The target is a DUF2283 domain-containing protein from unclassified Planctomycetota.

Target sequence: MDKTLKEIYELVSHFIKLPETKMWIDYDKEADVLYINFKRPQKATDSEMLDNGVLLRYKNDELVGITILEASKR

Starting minibinder sequence: GKAVDKVIEIFEEAFEKGDKKARKALDALYWLVKAPVSPEKKKELKELLKEFGIDDDLLEKLLEEIKNDEEAREGFFKFFDKKHDEFVEILRQ

Predicted starting complex, target first:
């Protein structure tokens, strides 16, 4: 429990730099994929895959989510 | 195209059976299709797909169809986007 709080504290400075004030984060441990949603539901209409396994999800030209493949290897 | 249809069928059957490897495999395939990956990463992703049940011959036919056939390419991307939205929603339930 104390370890979880410490990890959250380390994230705070990074979260407040993001351009969005609402986000939902889901981690799929079996697939090792981290989903970060800026809209709920996401309903993406296009995706851009970066060469490092980061998937940018768009609805029209708006970024609605980020999916991080191989999340544990980051 | 024929390879795209075959691959989609393989994934649809895997998802219906609850095959836990299907999500990772679909993401790996999409990575190979959309991104310039290093030769080492490409080999790694191909091995993951082979373990799932997509051998190199089928994969190469798929990549060729996506490169050369706009309708096949769009069909594959629409399939991926639909399934990816479903992955996102499944984790919430």
């Amino acid at each position: 429990m104390d370890k979880t709080l410490k990890e959250i504290y380390e994230l705070v400075s990074h979260f407040i730099k993001l351009p969005e004030t609402k986000m939902w984060i889901d981690y799929d441990k079996e697939a090792d994929v981290l989903y970060i949603n800026f809209k709920r539901p996401q309903k993406a209409t296009d995706s851009e895959m970066l060469d490092n396994g980061v998937l940018l999800r768009y609805k029209n030209d708006e970024l609605v989510g980020i999916t991080i493949l191989e999340a544990s290897k980051r | 195209g024929k390879a795209v249809d075959k691959v989609i069928e393989i994934f649809e059957e895997a998802f219906e059976k609850g095959d836990k490897k299907a999500r990772k495999a679909l993401d790996a395939l999409y990575w190979l299709v959309k991104a310039p990956v290093s030769p080492e990463k490409k080999k790694e992703l191909k091995e993951l797909l082979k373990e799932f049940g997509i051998d190199d011959d089928l994969l190469e036919k798929l990549l060729e169809e996506i490169k050369n056939d706009e309708e096949a390419r769009e069909g594959f991307f629409k399939f991926f986007d639909k399934k990816h939205d479903e992955f996102v929603e499944i984790l919430r339930q």

All structures and outcomes here are computed predictions, and none has been confirmed by experiment.

Problem 1. The starting binder serves as the template, the best design so far. What does the substitution Asp81Asn in its helix 5 do?

Solution. It is predicted to be harmless, with no real gain. Asp81 forms a salt bridge with target Arg57, whereas the neutral Asn81 hydrogen-bonds to Arg57 and Ser47. These bonds may make up for the lost charge pairing. The template keeps Asp81.

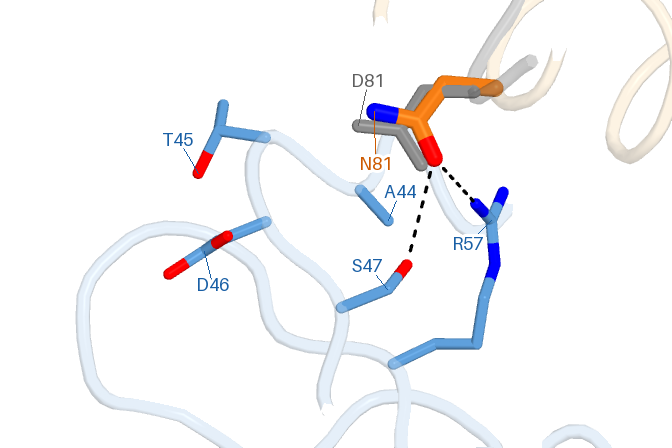
Asp81Asn near target Ser47 and Arg57, with the old side chain gray, the new one orange and target residues blue. These views use one predicted model apiece and draw its polar contacts as dashes; only those that persist from model to model count as bonds in the text.

Problem 2. How does the binder fare with Arg23Met/Lys24Leu/Pro36Arg, in helix 2 and the following loop?

Solution. It underperforms in silico. In the template, Arg23 pairs with target Asp28, both Arg23 and Lys24 rest against target Ala31, and Pro36 grazes target Asp51. The variant has no reliable docked position, so the cause cannot be traced, and it is discarded.

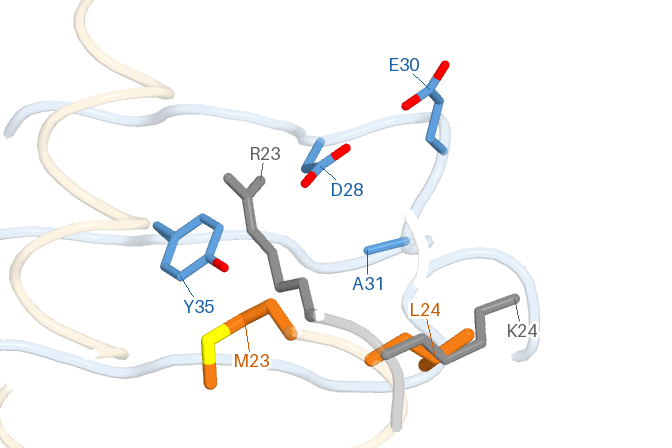
Arg23Met and Lys24Leu laid onto the template's pose, near target Asp28, Glu30 and Ala31.

Problem 3. What follows from Trp31Gln in helix 2?

Solution. The binder is predicted to bind more weakly. Trp31 spreads its rings over target Met49, Asn52, Gly53, Leu69 and Glu70, and with glutamine the binding mode becomes uncertain. A smaller, polar side chain probably cannot cover this broad patch. Trp31 stays.

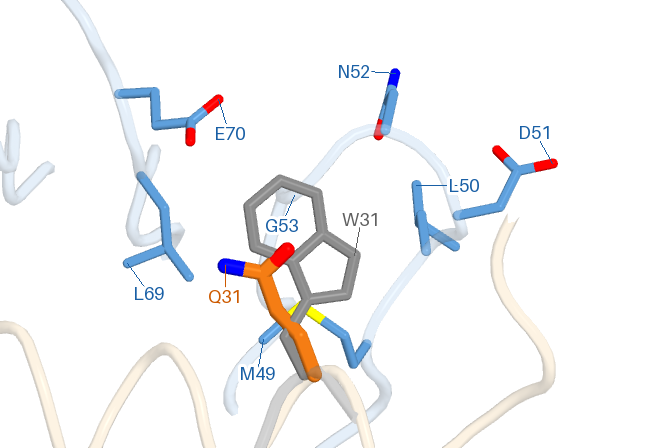
Trp31Gln laid onto the template's pose, near target Met49, Gly53, Leu69 and Glu70.

Problem 4. What is the effect of Phe87Leu in helix 5?

Solution. This substitution is predicted to be harmful and is dropped. Phe87 lies against target Tyr35, while the leucine variant cannot be placed with confidence. Both residues are hydrophobic, so the particular shape of phenylalanine may matter.

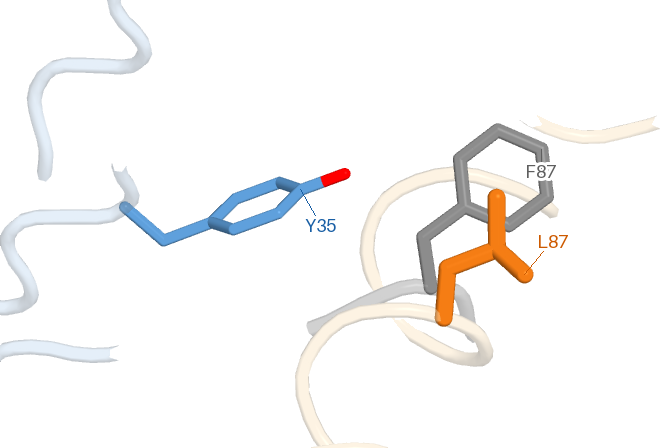
Phe87Leu beside target Tyr35.

Problem 5. How does Tyr30Phe/Trp31Met/Ala35Gly, in and just after helix 2, compare with the template?

Solution. It underperforms in silico and is set aside. All three original residues touch target Met49, with Tyr30 also reaching Ser47 and Leu55. The variant yields no dependable arrangement. Losing the tryptophan is a plausible cause, given step 3, but the substitutions cannot be separated.

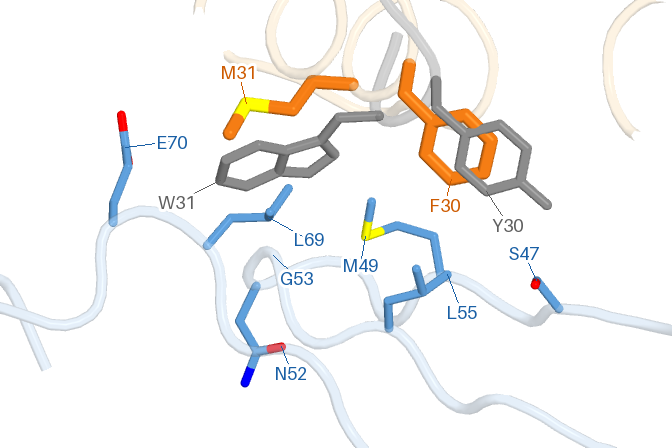
Trp31Met and Tyr30Phe near target Ser47, Met49, Leu55 and Leu69.

Problem 6. What happens with Arg92Gln, at the end of helix 5?

Solution. Tighter binding is predicted. Arg92 makes a salt bridge with target Asp26 but also presses against the like-charged target Arg40. Gln92 hydrogen-bonds to both, probably relieving repulsion while keeping a polar link. Binder Trp31 also gains a hydrogen bond to the backbone of target Asp51. This design becomes the template.

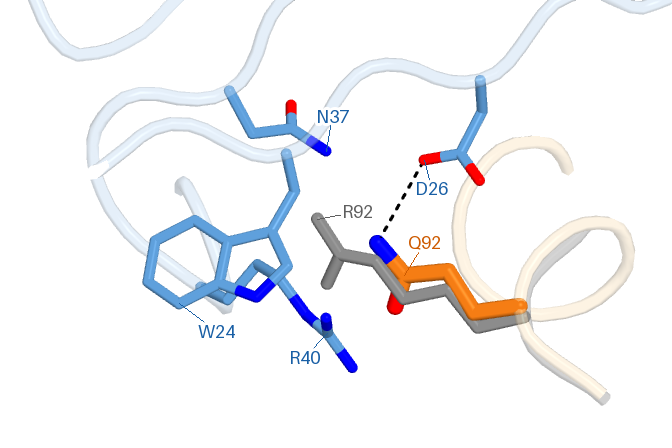
Arg92Gln near target Asp26 and Arg40.

Problem 7. What does Asp27Phe in helix 2 do?

Solution. The variant outperforms the template in silico by a wide margin. Asp27 touches only target Leu69, whereas Phe27 nestles against Val33, Tyr35, Thr67 and Leu69. This largely nonpolar strand surface likely suits a ring far better than a carboxylate, which is costly to strip of water. Elsewhere, binder Arg23 gains a salt bridge to target Glu30, while binder Asp85 loses its bridge to Arg57 and Trp31 its bond to Asp51. Phe27 joins the template.

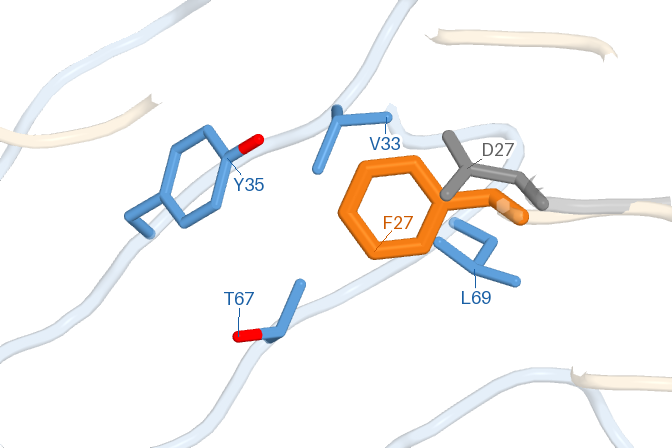
Asp27Phe among target Val33, Tyr35, Thr67 and Leu69.

Problem 8. How does Phe80Tyr in helix 5 fare?

Solution. Predicted binding weakens, so Phe80 remains. Either ring sits against target Leu55, and binder Asp85 even recovers its salt bridge with target Arg57. The contacts do not explain the loss, though a hydroxyl may be unwelcome in nonpolar surroundings.

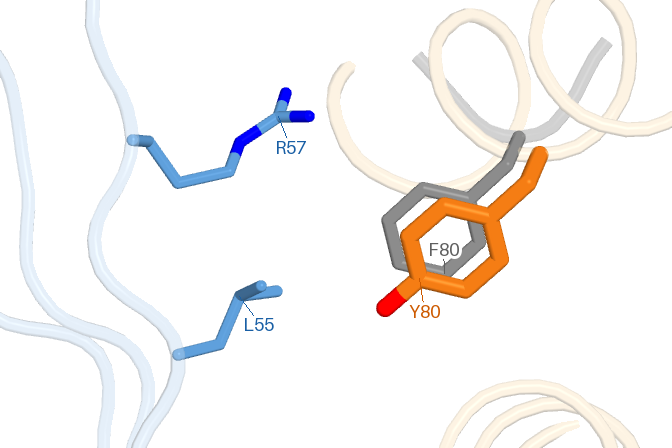
Phe80Tyr near target Leu55 and Arg57.

Problem 9. And what of Phe87Tyr in the same helix?

Solution. It is predicted to be harmful and is not kept. In this template Phe87 only brushes target Tyr35, as does its replacement, so direct contact offers no explanation. With leucine also unfavorable, phenylalanine may be supporting the binder's own packing.

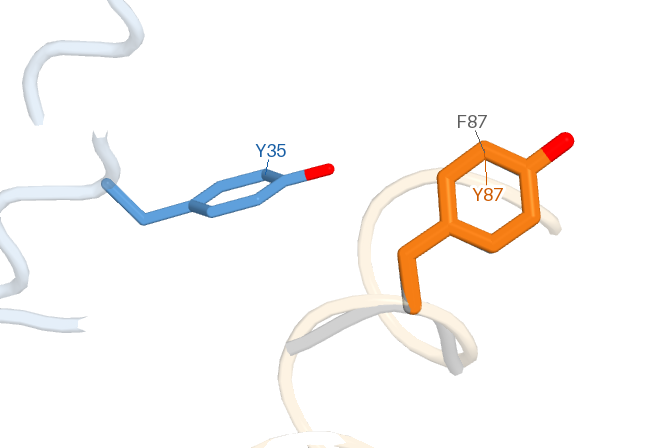
Phe87Tyr beside target Tyr35.

Problem 10. What results from Lys20Asn/Lys24Leu/Trp31Lys, in and just before helix 2?

Solution. The design is predicted to bind much more weakly and is rejected. Asn20 hydrogen-bonds to target Glu30, which Lys20 leaned on, and Leu24 has only a faint contact with target Ala31. Lys31 forms a salt bridge with target Glu70 but gives up the tryptophan's broad packing, and binder Glu44 loses its bridge to target Lys73. The missing rings are the likeliest cause, although this step does not isolate them.

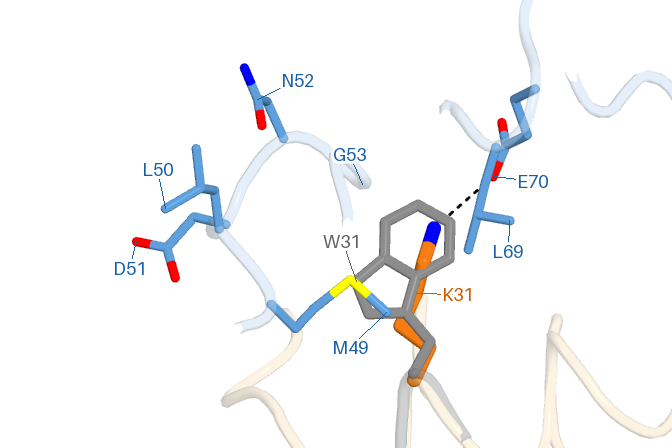
Trp31Lys near target Met49, Leu69 and Glu70.

Problem 11. What does the charge reversal Lys61Glu in helix 4 do?

Solution. It is predicted to be harmless but brings no benefit. Neither side chain makes lasting contact with the target, which probably explains the indifference. The template is unchanged.

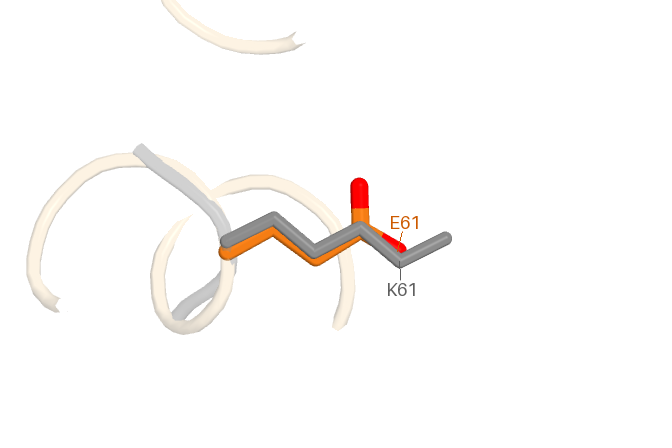
Lys61Glu, with no target residue close enough to be drawn.

Problem 12. How does Phe27Gln/Asp81Tyr/Gln92Lys, spanning helices 2 and 5, perform?

Solution. It underperforms in silico and goes no further. Gln27 hydrogen-bonds to target Tyr35 and still touches Leu69, but loses Val33 and Thr67. Tyr81 trades the salt bridge with target Arg57 for packing on Thr45 and Asp46 and a hydrogen bond to Ser47. Lys92 gives up the bond to target Asp26 and puts positive charge back beside Arg40. The changes at 27 and 92 run against steps 6 and 7, but their separate costs are unknown.

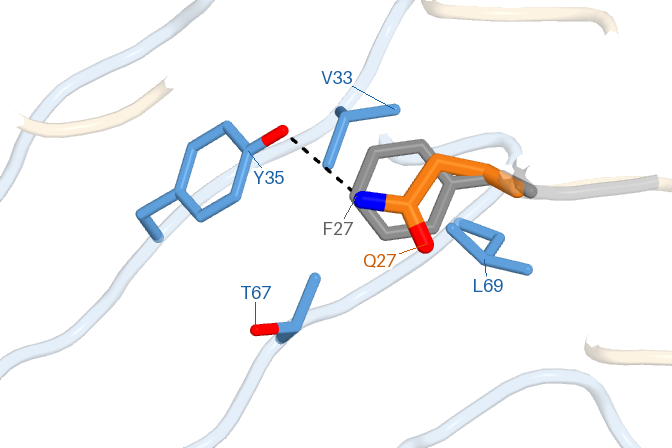
Phe27Gln among target Val33, Tyr35, Thr67 and Leu69.

Problem 13. What is the effect of Asp85Glu in helix 5?

Solution. Predicted binding is essentially unchanged. Both acids hydrogen-bond to the backbone of target Lys43, so the extra length seems to be tolerated without adding anything. Asp85 is retained.

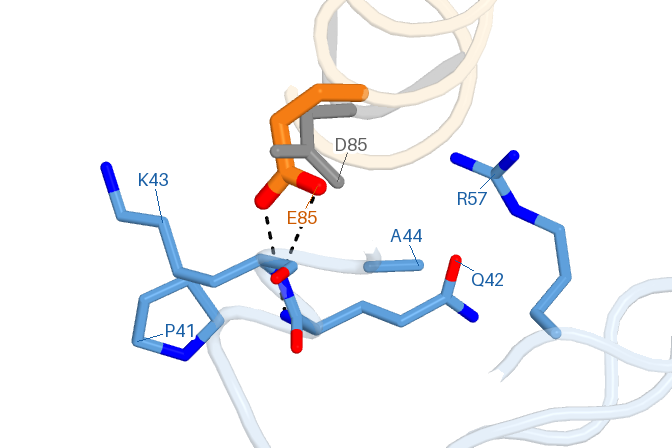
Asp85Glu near target Lys43 and Arg57.

Problem 14. What about Pro36Ala, in the loop after helix 2?

Solution. The variant performs on a par with the template in silico and is not adopted. Pro36 skims target Asp51, while Ala36, which has the backbone NH that proline lacks, hydrogen-bonds to it through its main chain. Binder Trp31 also bonds to the Asp51 backbone, but binder Ala35 loses contact with target Met49. Gains and losses may cancel.

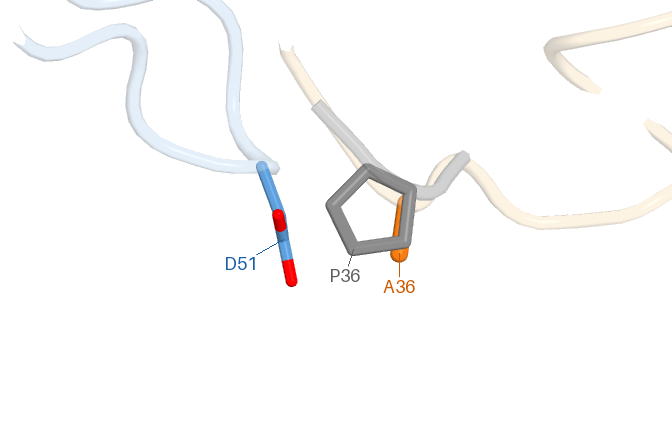
Pro36Ala beside target Asp51.

Problem 15. How does the binder respond to Arg23Ile/Tyr30Phe/Pro36Lys, in helix 2 and the following loop?

Solution. The combination is predicted to be helpful and becomes the template. Ile23 abandons arginine's salt bridges with target Asp28 and Glu30 and rests on Ala31. Phe30 keeps tyrosine's contacts with target Met49 and Leu55 and adds Ser47. Lys36 bonds through its backbone to target Asp51, and binder Trp31 regains its bond to that residue's backbone. Since these Asp51 bonds brought no net gain in step 14, nonpolar packing may contribute, but no single substitution can be credited.

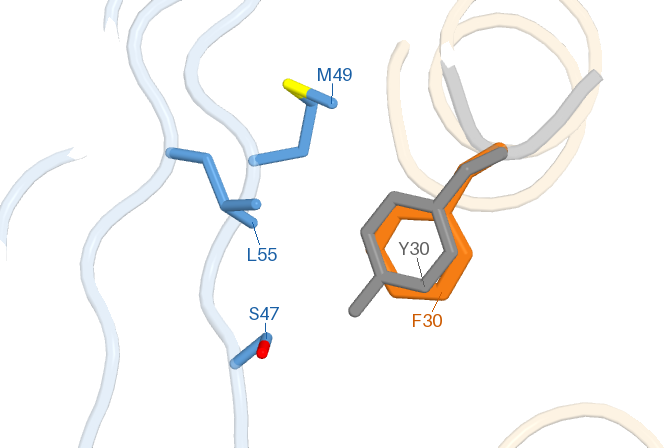
Tyr30Phe near target Ser47, Met49 and Leu55.

Problem 16. What does Lys24Phe in helix 2 do?

Solution. Weaker binding is predicted, and Lys24 stays. Lysine lies along target Ala31, whereas the ring hardly reaches it, much like leucine in step 10. Binder Lys34 also loses its packing on target Met49, though binder Asp81 gains a hydrogen bond to Ser47. A flexible, charged side chain may better suit this acidic target loop.

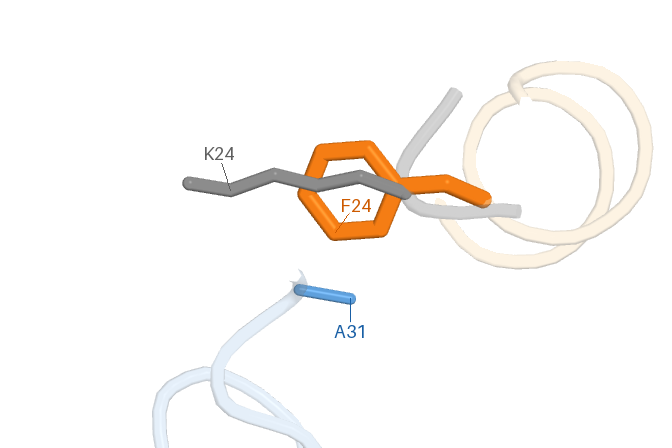
Lys24Phe beside target Ala31.

The best design overall is that of step 15, carrying Arg23Ile/Asp27Phe/Tyr30Phe/Pro36Lys/Arg92Gln. It far outperforms the starting binder in silico, and its interface is modelled with confidence.

Final sequence: GKAVDKVIEIFEEAFEKGDKKAIKALFALFWLVKAKVSPEKKKELKELLKEFGIDDDLLEKLLEEIKNDEEAREGFFKFFDKKHDEFVEILQQ

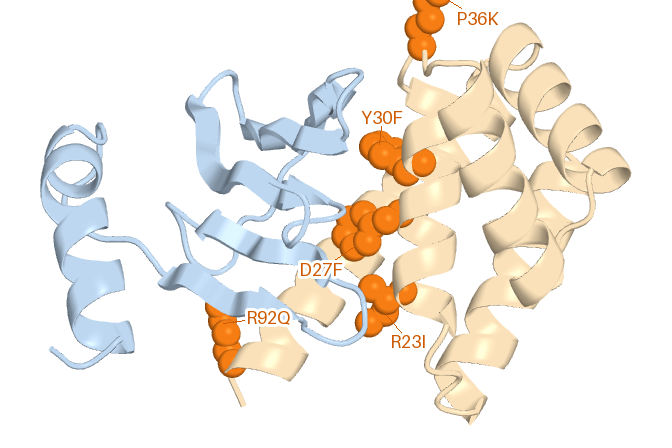
The final complex, with the target pale blue, the binder pale orange and side chains that differ from the start as orange spheres.

Against this target, the predictions favor an aromatic face on binder helix 2: Phe27 over target Val33, Tyr35, Thr67 and Leu69, Phe30 over Met49 and Leu55, and Trp31 across the patch spanning Met49, Gly53 and Leu69. On helix 5 they favor phenylalanine at 80 and 87, and a neutral hydrogen-bonding side chain at 92, between target Asp26 and Arg40. Binder His84, Val88 and Leu91 also cover target Tyr35, but are untested. Position 81 accepts aspartate or asparagine and 85 accepts either acid, while the preference for Ile23, Phe30 and Lys36 is shown only as a set.

The predictions argue against replacing Trp31, placing a polar residue at 27, adding a hydroxyl at 80 or 87, putting a bulky hydrophobe at 24, or bringing positive charge next to target Arg40. An added hydrogen bond or salt bridge does not by itself guarantee a predicted gain, and the largest comes from covering the target's nonpolar strand surface.